Q: How does a small protein grip a site that mixes exposed hydrophobic side chains, an open strand edge and positively charged lysines? The target is diamine acetyltransferase 2-like isoform X1 from Psyllidae, possibly just one domain of it.

Target sequence: MLDCFFSCSFCFTCAMLISLQELAVFEKMPNAVKITQETLEKDGFESQPPLWKAFVAEVKEKDTHKNDGKLRLVGYALYFEFYSLLRGRALWLRDLYVEESWRQQKVGQTLIKSVVKAGVDMNCAQADWFVLSWNPARHFYEKLGAINITEKEDWHVYRLNKDTMAQICSK

Starting 70-residue minibinder: DENMKDLYIVYPERNAQGRLVKKRFTYRLRRKTPEELAAMGDDEDADDPLEHYEERELKREVLAVEPPKQ

A: It has to cover the greasy surface while satisfying the polar groups. The binder's first strand pairs with target V56 and E58, and an acidic binder loop forms salt bridges with target K143. All structures and binding effects here are computed, and would take experiments to confirm.

Q: What do L50D and Y53W do to the binder?

A: Together they are predicted to strengthen binding, and both are kept. In the loop, L50 rests against target Q104, K106 and F140. D50 gives up F140 but hydrogen-bonds to the backbone of target Q105 and K106. On the third strand, W53 keeps the tyrosine's contacts with those two residues. Aspartate suits exposed backbone NH groups, though either swap could supply the gain.

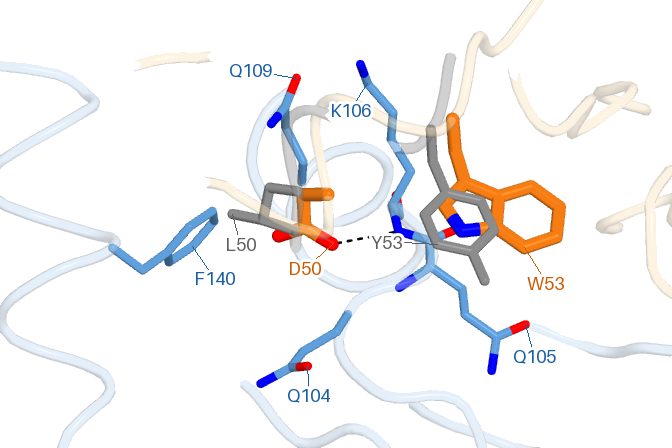
L50D and Y53W near target Q104, Q105, K106 and F140, with old side chains gray, new ones orange and target residues blue. These views use one predicted model apiece and draw its polar contacts as dashes; the text goes by what most predictions agree on, which may be fewer bonds.

Q: What about Y11M with K22L?

A: The design ranks about level with the best so far, so neither swap stays. On the first strand, M11 keeps target F55 and adds K53. On the second, K22 touches target F5, whereas leucine only grazes F6. Gains and losses may cancel.

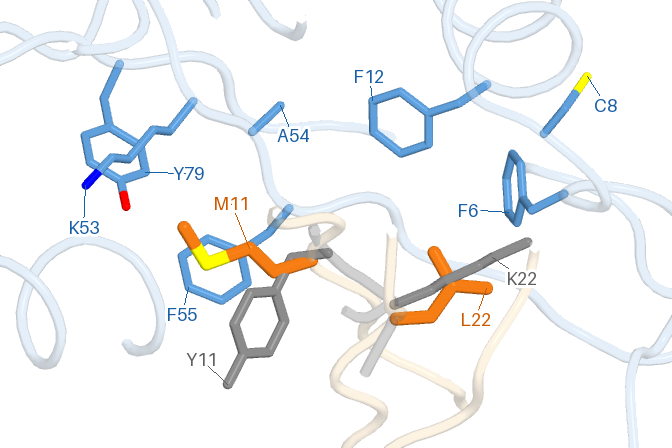
Y11M and K22L with target F6, K53 and F55.

Q: And P12I, in the first strand?

A: It ranks higher and is carried forward. Isoleucine keeps proline's contacts with target F12 and F45 and also reaches S9, while binder V10 now meets target F12. A branched hydrophobic residue probably fills this aromatic patch better, and it is more at home in a strand.

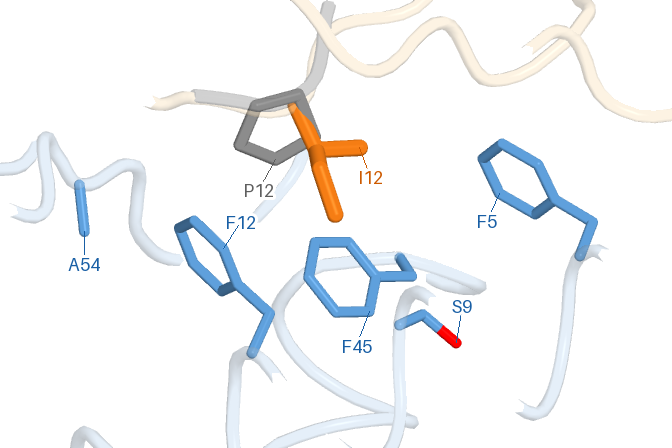
P12I beside target S9, F12 and F45.

Q: How do Y11F and E55V fare?

A: They come out ahead in the prediction and join the best design so far. F11 lies against target F55 as the tyrosine does. On the third strand, V55 loses glutamate's salt bridges to target K106 and K113 but still touches K106. Valine's preference for strands may outweigh those ion pairs, though the contacts alone don't explain the gain.

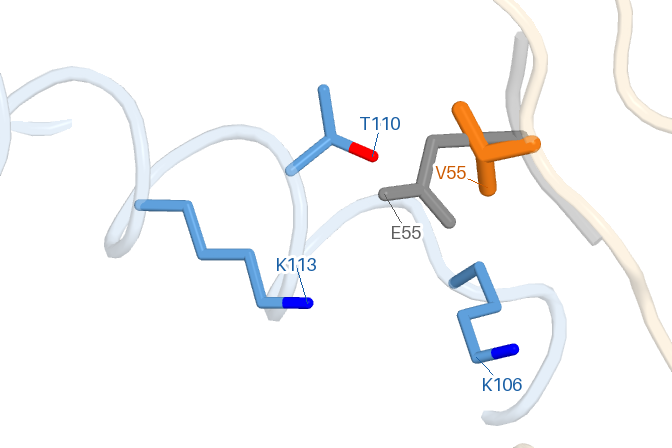
E55V with target K106, T110 and K113.

Q: What happens with R14Y and V65A?

A: The pair is expected to hurt and is dropped. R14 hydrogen-bonds to the backbone of target F45 and touches Q48, while tyrosine simply leans on F45. A65 loses valine's faint contact with target F5. The missing hydrogen bond is a plausible cause, but it isn't isolated.

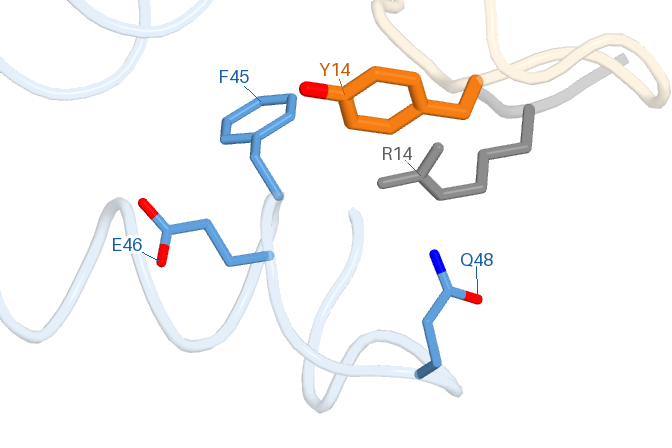
R14Y near target F45, E46 and Q48.

Q: What about V55Y alone?

A: It is predicted to weaken binding, so valine stays. Tyrosine reaches target K113 as well as K106, but contacts elsewhere slip, including binder L7 with target A57. A compact side chain seems to fit better here, even though a larger one reaches further.

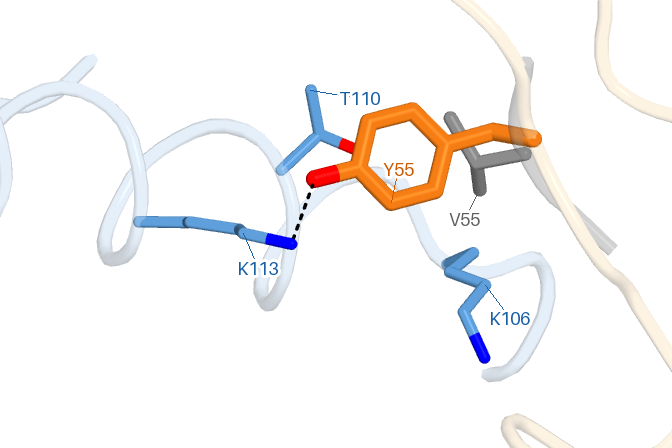
V55Y beside target K106 and K113.

Q: And L29I with E66Q?

A: These are predicted to be tolerated, with no gain, and aren't kept. Either side chain at second-strand position 29 only skims target Q105 and V107. Loop residue 66 touches target F5 with or without its charge, which suggests that the charge matters little.

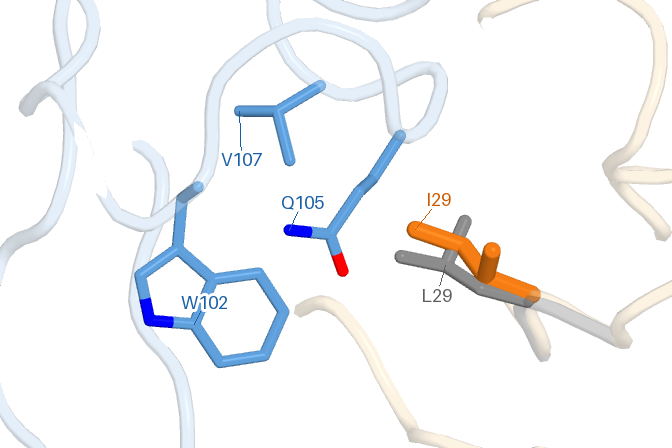
L29I near target W102, Q105 and V107.

Q: What do V10Y and W53E do?

A: They are predicted to be severely damaging and are discarded. Y10 keeps the strand pairing with target V56 and adds a hydrogen bond to E58. E53 still meets target Q105 and K106, but has no broad ring to cover them. Binder D45 also loses its salt bridge to target K143. Crowding at position 10 and loss of the ring could both contribute.

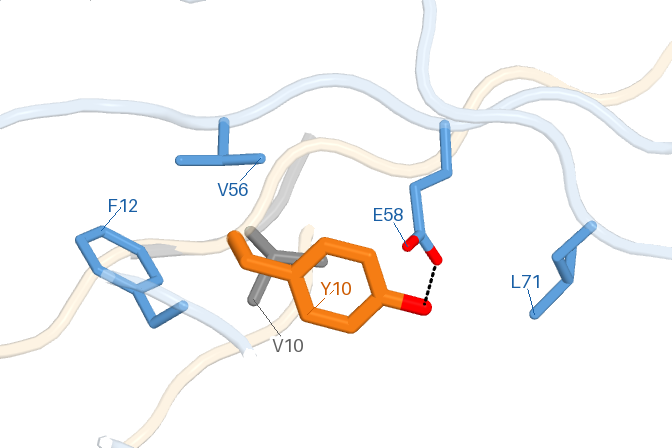
V10Y with target F12, V56 and E58.

Q: Suppose V10Y comes with L20Y instead?

A: That design ranks lower than the best so far and is set aside. Y10 touches target E58 but loses valine's contact with F12. On the second strand, Y20 keeps target F5 and F45 and adds a hydrogen bond to the F45 backbone. Both V10Y designs separate binder L7 from target A57, hinting that the ring disturbs the strand. The milder drop here suggests that W53E carries its own cost.

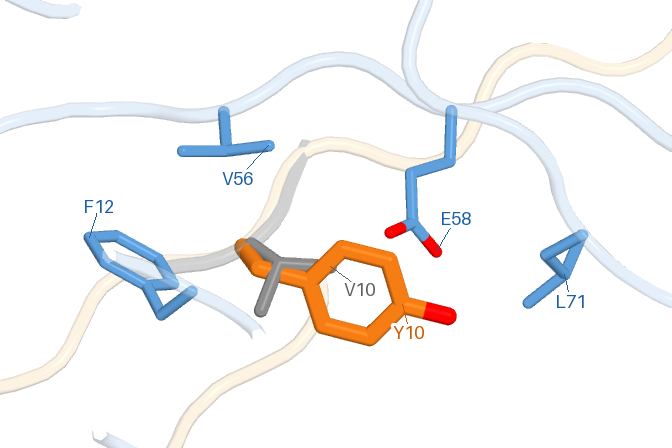
V10Y among target F12, V56, E58 and L71.

Q: How about D50E and E66Q?

A: Predicted binding is essentially unchanged, so the best design so far stands. The longer E50 still hydrogen-bonds to the backbone of target Q105 and K106, and adds that of Q104, but binder E51 loses its bond to target Q109. Q66 remains against target F5.

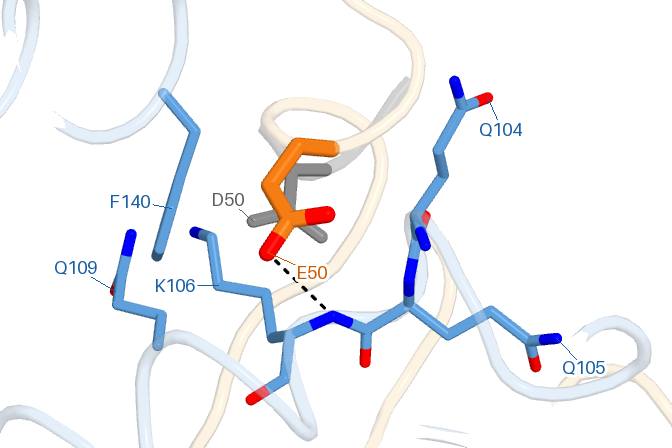
D50E beside target Q104, Q105, K106 and Q109.

Q: What is the effect of L7F with L29S?

A: It comes out behind in the prediction, and neither is retained. L7 nestles among target A57, V107 and T110, and phenylalanine loses A57. S29 gains a hydrogen bond to the backbone of target Q105, yet binder W53 loses its hold on target K106. The rigid ring may fit poorly, or serine may shift the neighbouring contacts.

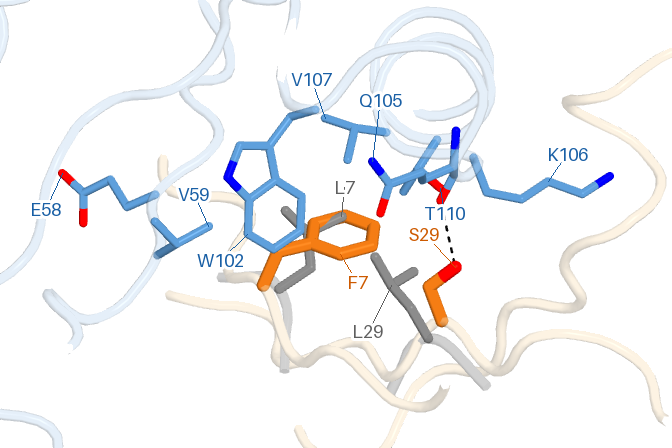
L7F and L29S with target Q105, K106, V107 and T110.

Q: And V21W with D48Q?

A: This pair is predicted to weaken binding and is left out. In the loop, neutral glutamine forfeits D48's salt bridge to target K143. Residue 21 has no lasting target contact as valine or tryptophan. The lost charge is the most direct explanation, although tryptophan could act indirectly.

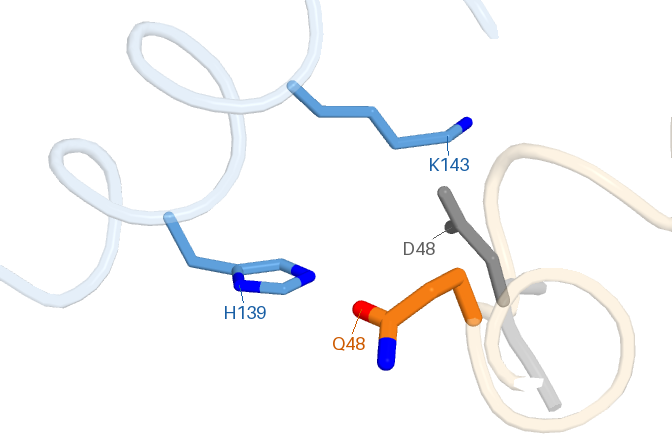
D48Q near target H139 and K143.

Q: What if F11Y restores the tyrosine, alongside E66Q?

A: The ranking hardly moves, and F11 and E66 stay. Either ring lies against target F55, and Q66 still meets target F5. The hydroxyl appears unimportant, which points to E55V as the likelier source of the earlier gain with Y11F.

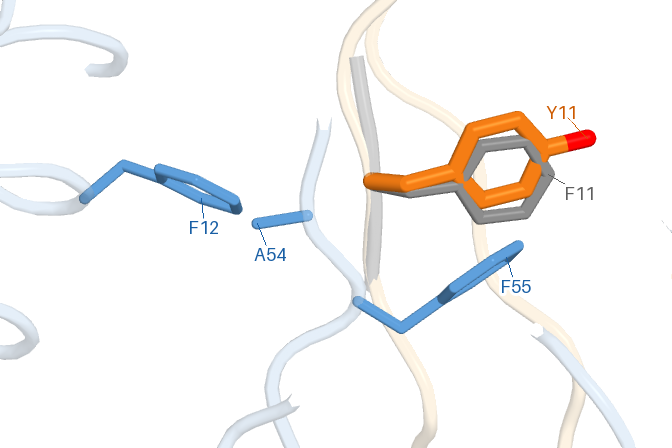
F11Y with target F12, A54 and F55.

Q: What does V10T do?

A: It is predicted to be tolerated, without displacing valine. Threonine has nearly the same branched shape and preserves the contact with target F12 and the pairing with V56. Its hydroxyl bonds to target E58, perhaps only repaying the cost of leaving water.

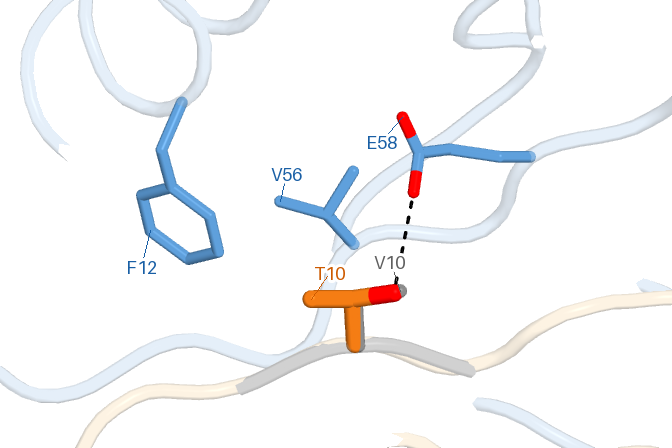
V10T beside target F12, V56 and E58.

Q: And D50E by itself?

A: It ranks about the same, so D50 remains. Glutamate still touches target Q104 and K106 and bonds to the K106 backbone, though no longer to that of Q105. Either acid seems able to serve this target loop.

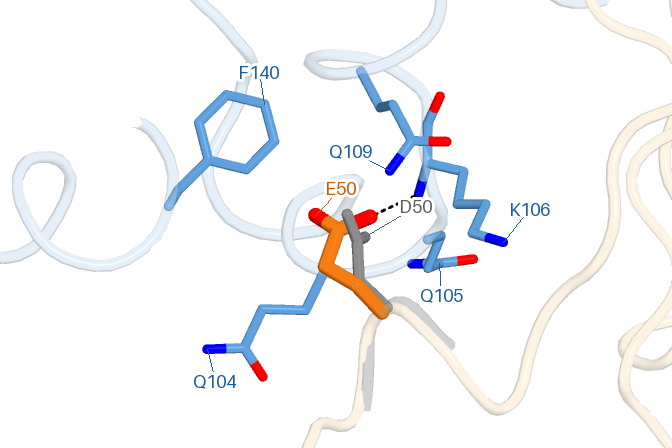
D50E with target Q104, Q105 and K106.

Q: How do L20M and V21W fare?

A: They are expected to hurt and aren't adopted. Leucine spans target F5 and F45, whereas the more flexible methionine holds only F45. W21 again finds no stable partner on the target. Both designs containing it fall behind, so the blame can't go to methionine alone.

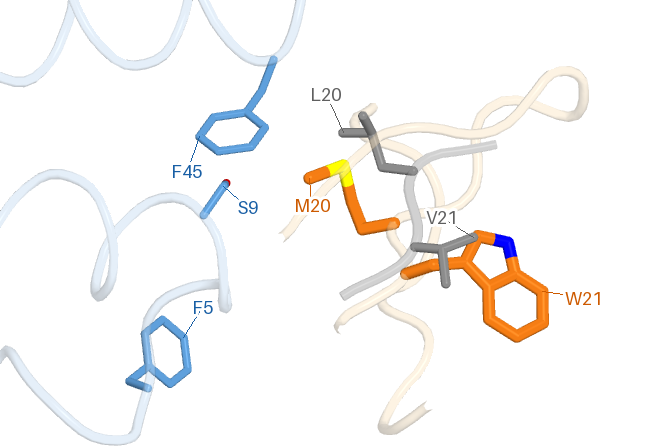
L20M and V21W near target F5, S9 and F45.

Q: Which design is best overall?

A: The one combining Y11F, P12I, L50D, Y53W and E55V. It ranks far higher than the start, and its interface is predicted with confidence.

Its sequence: DENMKDLYIVFIERNAQGRLVKKRFTYRLRRKTPEELAAMGDDEDADDPDEHWEVRELKREVLAVEPPKQ

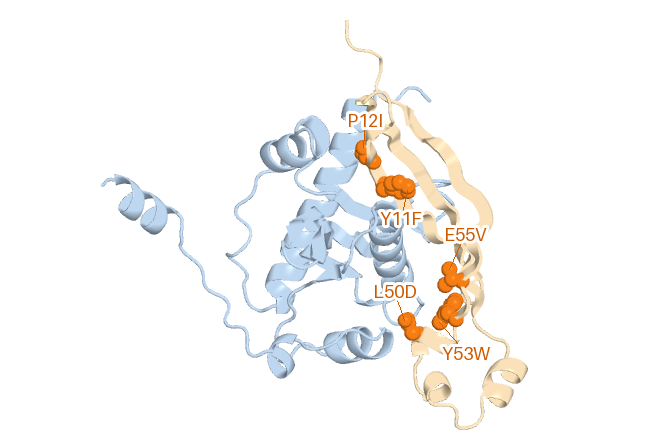
The final complex, with the target pale blue, the binder pale orange and side chains that differ from the start as orange spheres.

Q: So what does this target want from a binder?

A: The predictions favor a first strand whose Y8 and V10 pair with the backbone of target E58 and V56. Around that pairing, binder L7 and I9 cover target A57 and T110, a ring at position 11 meets target F55, and binder I12 and L20 cover the patch of target F5, F12 and F45. Isoleucine at 12 has the clearest individual support, and position 10 suits a small branched residue.

At target Q104 to K106, they favor an acid at binder position 50 to bond with the backbone, tryptophan at 53 and compact valine at 55. They also favor keeping binder R14 by the backbone of target F45, and binder D45 and D48 facing target K143.

Tyrosine at binder position 55 is best avoided. Paired swaps also caution against aromatic rings at 7, 10, 14 and 21 and glutamate at 53. An added hydrogen bond does not reliably improve predicted binding, especially when existing contacts are lost along with it.